# Reshaping an antibody against the UPF0102 protein DMG59_12490

The target is DMG59_12490, a UPF0102 protein from Acidobacteriota.

Target sequence: MIGTIADWLRHARRRRTWSADLATGRRGEDLAHRFLRRRGFTIVARNYRLAAGDAEADLIAWDGEDLVFVEVKTRQSSEYGPPERAISDEKRAHLLRVAREYTRKTGTPWERIRFDIVSVVLTQPPELKLIRNALRLKSSYGR

Starting antibody Fv: VH: QVQLVQSGAEVKKPGASVKVSCKAFGYTFTNFSIHWVRQAPGQGLEWVGWILPAFNRKNYAQKFQGRVTMTRDTSISTAYMELSRLRSDDTAVYYCARSEPGYGFLTIWGQGTMVTVSS VL: DIQMTQSPSSVSASVGDRVTIACRASESTDEEVNWYQQRPGKAPQLLIYATSTLQSGVPSRFSGSGSGTDFTLTINSLQPEDFATYYCQQKYIGRYTFGGGTKLEIK

Predicted starting complex, target first:
């Protein structure tokens, strides 16, 4: 009886914590979506996933003449340290694969793409920042 | 060699229209947007608009809405800007330029087309 | 649309001088600023992009800086070929705006 109750309490606590982490991520994406719309982006896809399910872009949007693949980085205000402002090497590889498939399917010229980060800190009010060109590609201009 | 070559100078009367062409060489025309920028004699640069040929997507400066039309012919790698209901203050050199993605800068410029509007 | 205000509208300087040109956006956009040089009778040429990045082939005496609404172009030790007109430019919400220009003349 006591051991079973203790096990249930531990399980329930872990489930609530896991649900809160998922809710944090989804809230961050919702905030990023509205933030980008206010800045004139046209959102064309959200949580776009390769068929294999092994890579995903959080948001895909037009910023005028550029097609932008956006990574959303969300953290709670209670977490220590500044929000992440760079794309990891692993995420870089995933975003490139997503961009290749998306541009192939849509006929978007590869030269028109860009990769951005939206940093979200869940303060009151939430703090959002757009980090443009967070993954640098060789420019057709820059040689 | 990457370059943009524009049509020749035009002399027009007020109320007429002008259509300036911009032919692209040395790159895949549909992969880059073409911007139009004008400069009146002794004055600064004024952005008119852009066209993205791959999707026929366009954006015009608010001042030119309703008077400018940007088109393209992908079969001959050529962009066009048509300005209607011309006035004397439309007298300017009209440049086409290719933009680069990301920070919105214009790297390859045409030689310019002088459009003179006089009675 | 964004307004870009350049100052001064003209400046007279000597070879070897240091010149600073200012560009102010009408609102903070988190966008970068690009700088162009235009010699008389010629099309503009890109000088600096992304606020501070020199275009290939541009001498190191040119530098750019700024953020928010305030941006500058600095030319150290002016050379005879630097006497030209300079324009700042910003993109915002798919639209482009040039500053009014700064003419740099020999004193």
């Amino acid at each position: 009886m006591i051991g079973t109750i203790a096990d249930w309490l531990r399980h329930a606590r872990r489930r609530r914590t896991w649900s809160a982490d998922l809710a944090t991520g989804r809230r961050g994406e919702d905030l990023a979506h509205r933030f980008l719309r206010r800045r004139g982006f046209t959102i064309v896809a959200r949580n776009y996933r390769l068929a294999a399910g092994d890579a995903e872009a959080d948001l895909i949007a037009w910023d005028g003449e550029d097609l932008v693949f956006v990574e959303v980085k969300t953290r709670q205000s209670s977490e220590y340290g500044p929000p992440e402002r760079a794309i990891s090497d692993e995420k870089r590889a995933h975003l490139l694969r997503v961009a290749r498939e998306y541009t192939r399917k849509t006929g978007t010229p590869w030269e028109r793409i860009r990769f951005d980060i939206v940093s979200v800190v869940l303060t009151q009010p939430p703090e959002l920042k757009l980090i443009r060109n967070a993954l640098r590609l060789k420019s057709s201009y820059g040689r | 060699q990457v370059q943009l070559v524009q049509s020749g100078a035009e002399v027009k009367k007020p109320g007429a229209s002008v259509k300036v062409s911009c032919k692209a060489f040395g790159y895949t025309f549909t992969n880059f947007s073409i911007h139009w920028v004008r400069q009146a004699p002794g004055q600064g640069l004024e952005w008119v608009g852009w066209i993205l040929p791959a999707f026929n997507r366009k954006n015009y400066a608010q001042k030119f809405q309703g008077r400018v039309t940007m088109t393209r012919d992908t079969s001959i790698s050529t962009a066009y800007m048509e300005l209607s209901r011309l006035r004397s203050d439309d007298t300017a050199v009209y440049y086409c330029a290719r933009s680069e993605p990301g920070y919105g800068f214009l790297t390859i410029w045409g030689q310019g087309t002088m459009v003179t509007v006089s009675s | 649309d964004i307004q870009m205000t350049q100052s001064p509208s003209s400046v007279s300087a000597s070879v070897g001088d240091r010149v600073t040109i200012a560009c102010r956006a009408s609102e903070s956009t988190d966008e970068e600023v690009n700088w162009y040089q235009q010699r008389p009778g010629k099309a503009p040429q890109l000088l600096i992009y992304a606020t501070s990045t020199l275009q290939s082939g541009v001498p190191s005496r040119f530098s750019g800086s700024g953020s928010g609404t305030d941006f500058t172009l600095t030319i150290n030790s002016l050379q005879p070929e630097d006497f030209a007109t300079y324009y700042c430019q910003q993109k915002y919400i798919g639209r482009y705006t040039f500053g009014g220009g700064t003419k740099l003349e020999i004193k």

The site spans target Trp62, the acidic stretch from Asp63 to Asp66, and Gly107 to Arg112, with Arg39 and Arg132 facing the light chain. Numbering is sequential along each chain.

All structures and binding effects here are computed rather than measured. Each variant is built on and compared with the template, the best design so far.

## Heavy-chain Ala54Val

Heavy-chain Ala54, in CDR-H2, rests against target Pro109. Substituting valine is predicted to favor binding, and this variant becomes the template. Valine keeps that contact, probably filling the space better, while the heavy-chain Asn31 backbone gains a hydrogen bond to target Arg112.

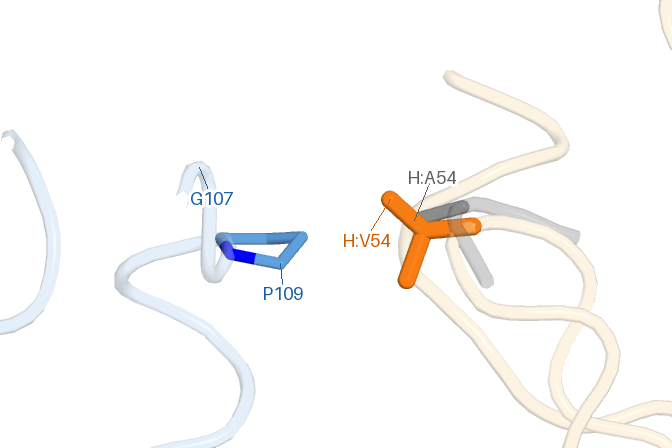
Heavy-chain Ala54Val, with the old side chain gray, the new one orange, and target Gly107 and Pro109 blue. Dashes in these pictures mark polar contacts in a single prediction; the text follows the consensus of the predictions, so the two can differ.

## Heavy-chain Leu52Lys

Heavy-chain Leu52, also in CDR-H2, lies against target Trp62 and Arg112. With lysine here, predicted binding is sharply down. No reliable pose emerges, but burying a positive charge beside an arginine is plausibly costly.

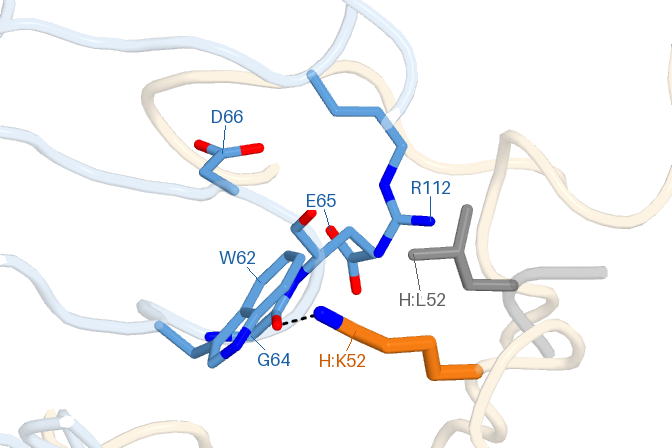
Heavy-chain Leu52Lys with target Trp62, Glu65 and Arg112.

## Heavy-chain Phe55Tyr and light-chain Lys91Leu

Heavy-chain Phe55 (CDR-H2) contacts target Trp62, Gly107 and Thr108, while light-chain Lys91 (CDR-L3) forms salt bridges with target Asp63 and Asp66. The variant is modelled as a much weaker binder than the template.

The pose shifts: tyrosine hydrogen-bonds to target Thr108, leucine finds no lasting partner, and light-chain Glu31 loses its salt bridge to target Arg132. Lost charge pairing is a likely cause, though either substitution could contribute.

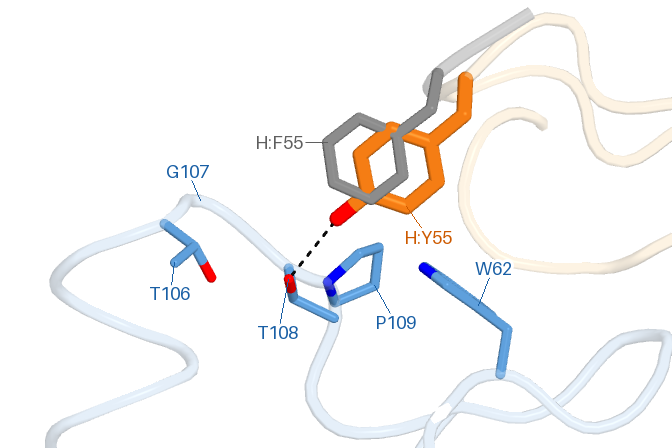
Heavy-chain Phe55Tyr with target Trp62, Thr108 and Pro109.

## Heavy-chain Ser33Ala and Pro101Tyr

Heavy-chain Ser33 (CDR-H1) hydrogen-bonds to target Glu65, and heavy-chain Pro101 (CDR-H3) touches target Glu111 and Arg112. By the model's account, these substitutions likely diminish binding. Both new residues keep the packing, but alanine lacks the bonding hydroxyl, and heavy-chain Gly102 loses its backbone hydrogen bond to target Asp66, perhaps because tyrosine displaces the loop.

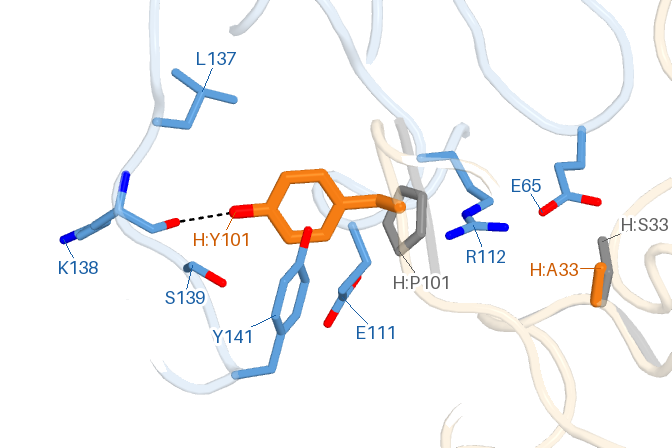
Heavy-chain Ser33Ala and Pro101Tyr with target Glu65, Glu111 and Arg112.

## Heavy-chain Arg57Gly and Tyr103Phe

Heavy-chain Arg57 (CDR-H2) leans on target Trp62 and hydrogen-bonds to the target Gly64 backbone; heavy-chain Tyr103 (CDR-H3) meets target Asn133. Together, the substitutions are predicted to disfavor binding. Phenylalanine preserves its contact, whereas glycine holds none and heavy-chain Leu52 leaves target Trp62. Uncovering that tryptophan may explain the decline.

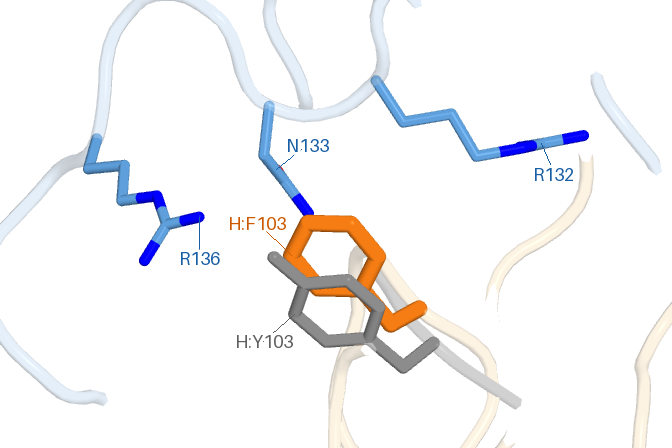
Heavy-chain Tyr103Phe with target Arg132 and Asn133.

## Heavy-chain Glu100Leu and light-chain Tyr96Ile

Heavy-chain Glu100 (CDR-H3) only grazes target Ser140 and Tyr141, while light-chain Tyr96 (CDR-L3) packs against and hydrogen-bonds to target Glu65. Computed binding falls steeply for this pair. The model settles on no dependable pose. Removing the tyrosine hydroxyl is a reasonable suspect, but neither substitution is tested alone.

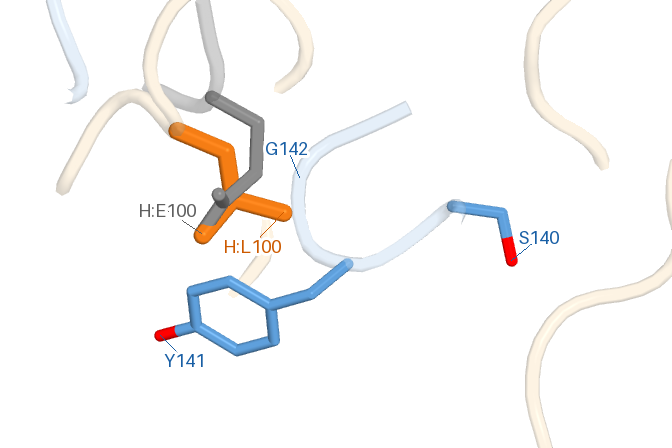
Heavy-chain Glu100Leu with target Ser140 and Tyr141.

## Heavy-chain Arg57Lys and Pro101Thr

Heavy-chain Arg57 engages target Trp62 and Gly64, and heavy-chain Pro101 sits against target Glu111 and Arg112. This variant is a stronger predicted binder, so both substitutions enter the template.

Lysine still covers target Trp62 but gives up the backbone hydrogen bond. Threonine contacts target Asp66 and hydrogen-bonds to target Arg112 and the Glu111 backbone. A small polar residue seems suited to these charged surroundings, although the credit cannot be divided.

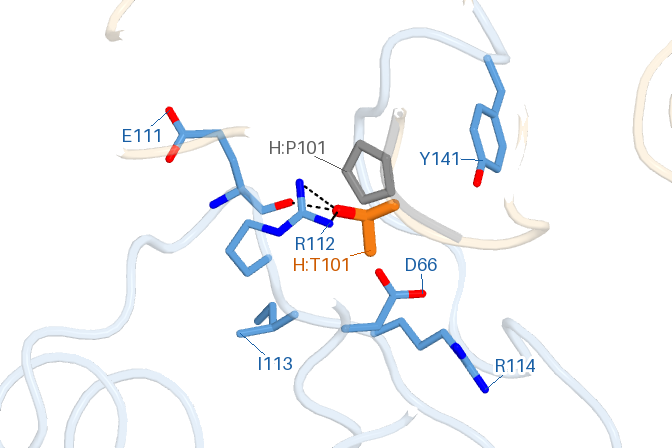
Heavy-chain Pro101Thr with target Asp66, Glu111 and Arg112.

## Light-chain Glu31Gln

Light-chain Glu31, in CDR-L1, forms a salt bridge with target Arg132. The model suggests that glutamine has essentially no effect on binding, and the template stands. The amide packs against and hydrogen-bonds to the same arginine, apparently compensating for the lost charge.

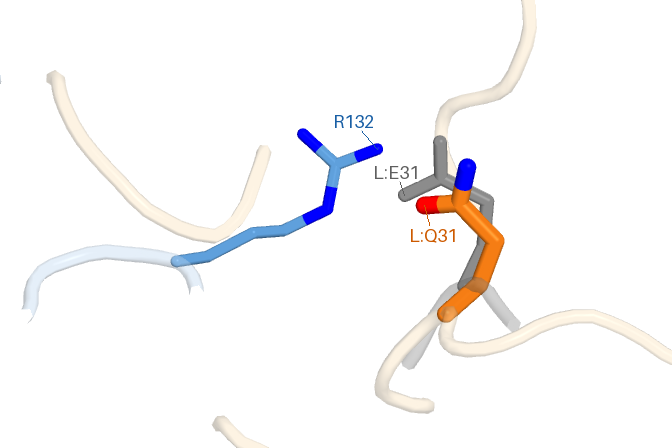
Light-chain Glu31Gln with target Arg132.

## Heavy-chain Trp50His and Thr101Leu

Heavy-chain Trp50 (CDR-H2) covers target Gly64 and Glu65, while heavy-chain Thr101 hydrogen-bonds to target Glu111 and Arg112. These substitutions are expected to disfavor binding strongly. The new pose is uncertain, but histidine offers less surface and leucine has no hydroxyl, so both packing and hydrogen bonding may suffer.

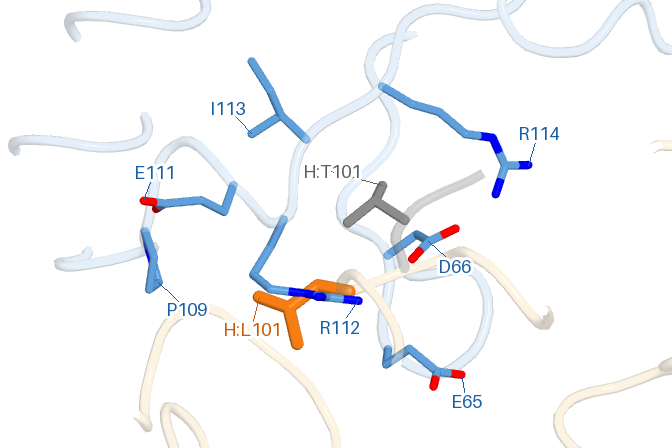
Heavy-chain Thr101Leu, laid onto the template's pose, with target Asp66, Glu111 and Arg112.

## Heavy-chain Phe105Arg and light-chain Thr29Asp

Heavy-chain Phe105 (CDR-H3) touches target Tyr141, and the backbone of light-chain Thr29 (CDR-L1) hydrogen-bonds to target Arg39. Predicted binding is flat, and neither substitution is kept. The new arginine makes no stable contact, while aspartate adds packing against target Arg39 and a backbone hydrogen bond to target Arg132. These changes may cancel, or each may matter little.

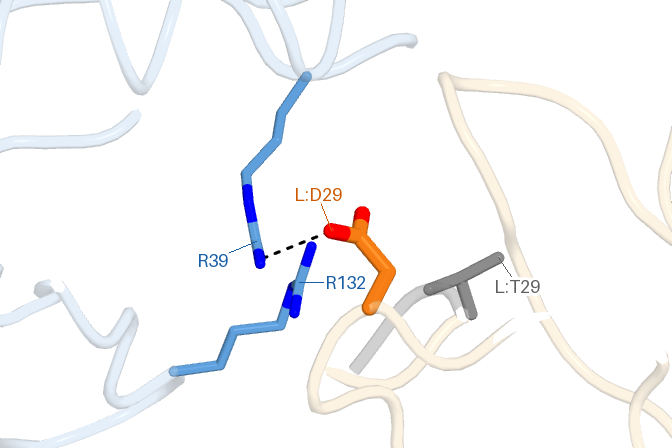
Light-chain Thr29Asp with target Arg39 and Arg132.

## Heavy-chain Phe55Asn and Glu100Trp

Heavy-chain Phe55 spans target Trp62, Gly107 and Thr108; heavy-chain Glu100 now hydrogen-bonds to target Ser140. The variant is computed to be a far weaker binder. It cannot be placed reliably, and either losing the phenyl ring or accommodating a bulky tryptophan could be responsible.

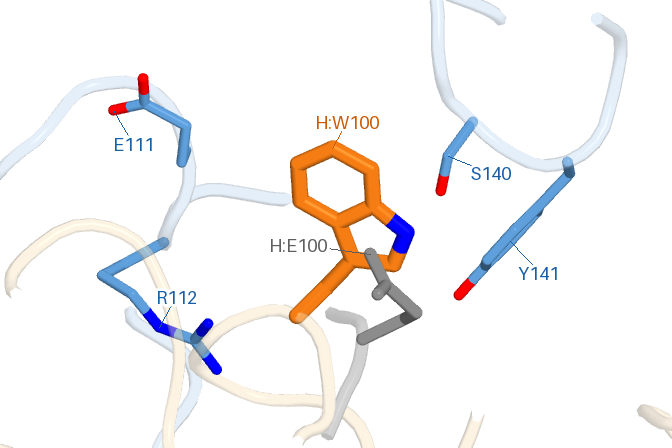
Heavy-chain Glu100Trp, laid onto the template's pose, with target Ser140 and Tyr141.

## Heavy-chain Phe55Ile

Here only heavy-chain Phe55 changes, beside target Trp62, Gly107 and Thr108. According to the model, isoleucine likely diminishes binding greatly. It retains only the tryptophan contact, and heavy-chain Asn31 loses its backbone hydrogen bond to target Arg112. Hydrophobicity alone seems insufficient without the ring's reach and flat shape.

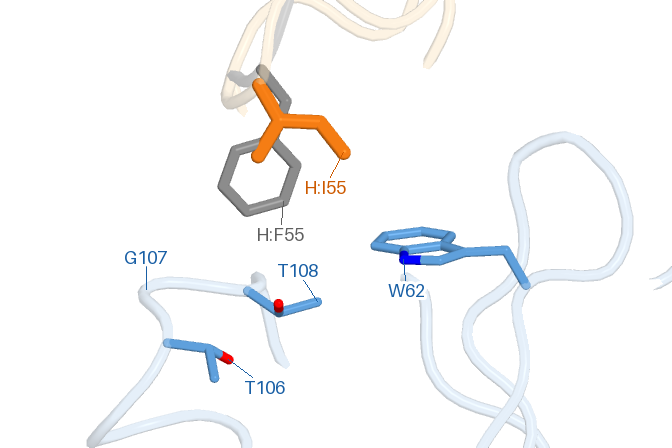
Heavy-chain Phe55Ile with target Trp62, Gly107 and Thr108.

## Heavy-chain Phe55Tyr

This substitution adds a hydroxyl to the same ring between target Trp62, Gly107 and Thr108. It is predicted to disfavor binding. Tyrosine hydrogen-bonds to target Thr108 and trades target Gly107 for Pro109; the new bonding may not repay the cost of stripping water from the hydroxyl.

The decline is milder than when light-chain Lys91Leu accompanies it, suggesting that the lysine matters too, although the templates differ.

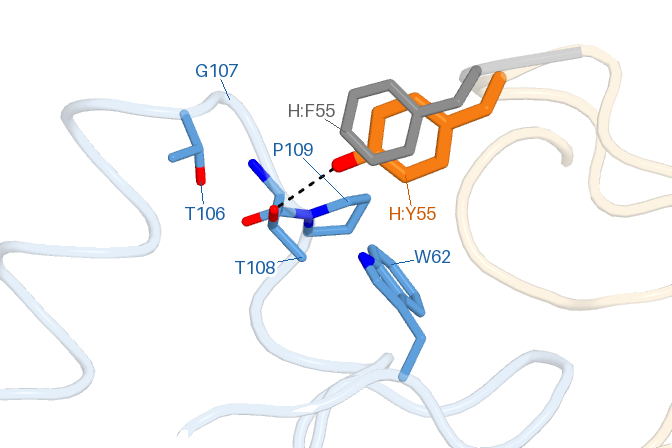
Heavy-chain Phe55Tyr with target Trp62, Gly107, Thr108 and Pro109.

## Heavy-chain Phe105Gln

Heavy-chain Phe105 rests on target Tyr141. With glutamine, computed binding stays about level, leaving the template unchanged. Glutamine has no persistent partner, which implies that this aromatic contact contributes little.

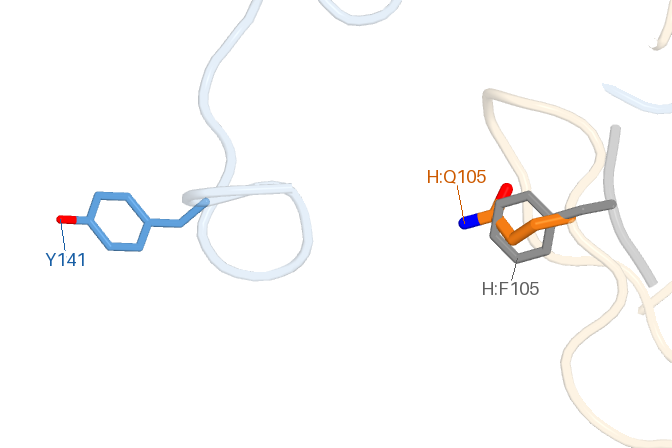
Heavy-chain Phe105Gln with target Tyr141.

## Heavy-chain Ser33His and Leu52Gln

Heavy-chain Ser33 hydrogen-bonds to target Glu65, while heavy-chain Leu52 only brushes target Trp62, Glu65 and Arg112 in this template. The variant is a much weaker predicted binder. No trustworthy pose shows why, but histidine may crowd the glutamate, and glutamine may be too polar for the leucine's position.

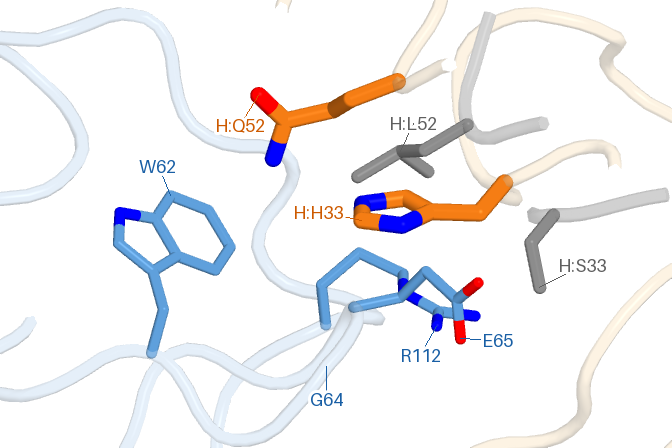
Heavy-chain Ser33His and Leu52Gln with target Trp62, Glu65 and Arg112.

## Light-chain Glu32Pro and Ile93Lys

Light-chain Glu32 (CDR-L1) has no consistent target contact, and light-chain Ile93 (CDR-L3) touches target Gly40. The model indicates that the pair likely enhances binding, and both are carried forward.

Proline packs against target Arg132, lysine reaches target Arg39 as well as Gly40, and heavy-chain Thr101 adds contact with target Ile113. Since lysine and arginine share a charge, better packing is a likelier explanation than attraction between them.

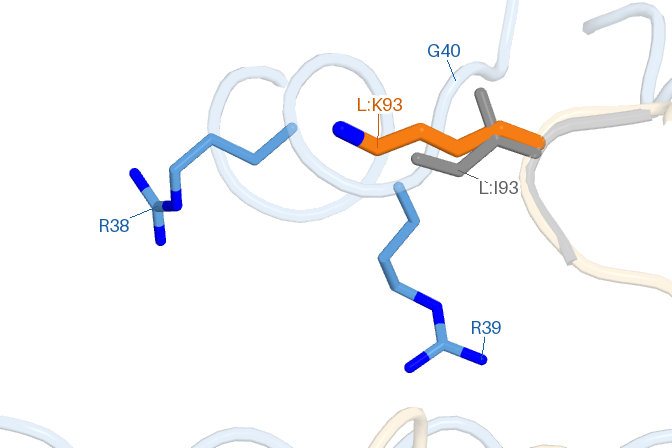
Light-chain Ile93Lys with target Arg38, Arg39 and Gly40.

## The resulting design

The best design combines heavy-chain Ala54Val, Arg57Lys and Pro101Thr with light-chain Glu32Pro and Ile93Lys. Its predicted binding is far better than that of the starting design, and its interface is modelled with confidence.

Final sequence: VH: QVQLVQSGAEVKKPGASVKVSCKAFGYTFTNFSIHWVRQAPGQGLEWVGWILPVFNKKNYAQKFQGRVTMTRDTSISTAYMELSRLRSDDTAVYYCARSETGYGFLTIWGQGTMVTVSS VL: DIQMTQSPSSVSASVGDRVTIACRASESTDEPVNWYQQRPGKAPQLLIYATSTLQSGVPSRFSGSGSGTDFTLTINSLQPEDFATYYCQQKYKGRYTFGGGTKLEIK

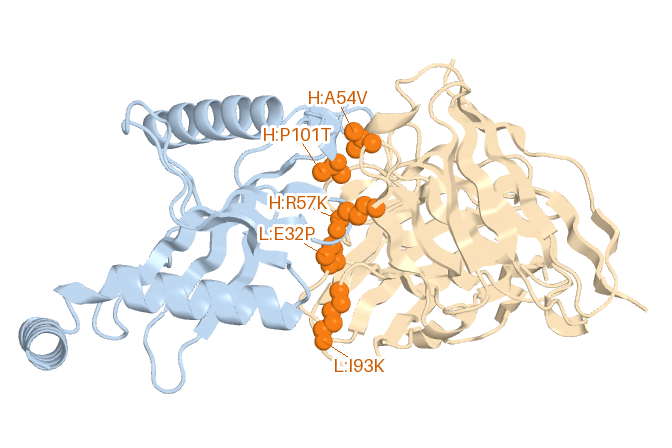
The final complex, with the target pale blue, the antibody pale orange and the substituted side chains as orange spheres.

## What this target wants

Around target Trp62 and Gly107 to Pro109, the predictions favor well-fitted nonpolar surfaces: heavy-chain Leu52, Val54 and Phe55, each supported by a single substitution. Paired substitutions also point to a long side chain at heavy-chain position 57.

At the acidic stretch, they favor hydrogen-bond donors and positive charge. Heavy-chain Ser33, His35 and Ser99 and light-chain Tyr96 bond to target Glu65, heavy-chain Trp50 covers it, and light-chain Lys91 pairs with target Asp63, Glu65 and Asp66. Small, polar heavy-chain Thr101 appears to suit target Glu111 and Arg112.

Target Arg39 and Arg132 are met by acidic light-chain Asp30 and Glu31 and by packing from light-chain Pro32 and Lys93. Light-chain position 31 and heavy-chain position 105 both tolerate glutamine.

The predictions argue against lysine at heavy-chain position 52 and against replacing heavy-chain Phe55. More tentatively, they discourage bulk at heavy-chain positions 33 and 101, large hydrophobic residues at heavy-chain position 100, and removing the partners of the target's acidic residues.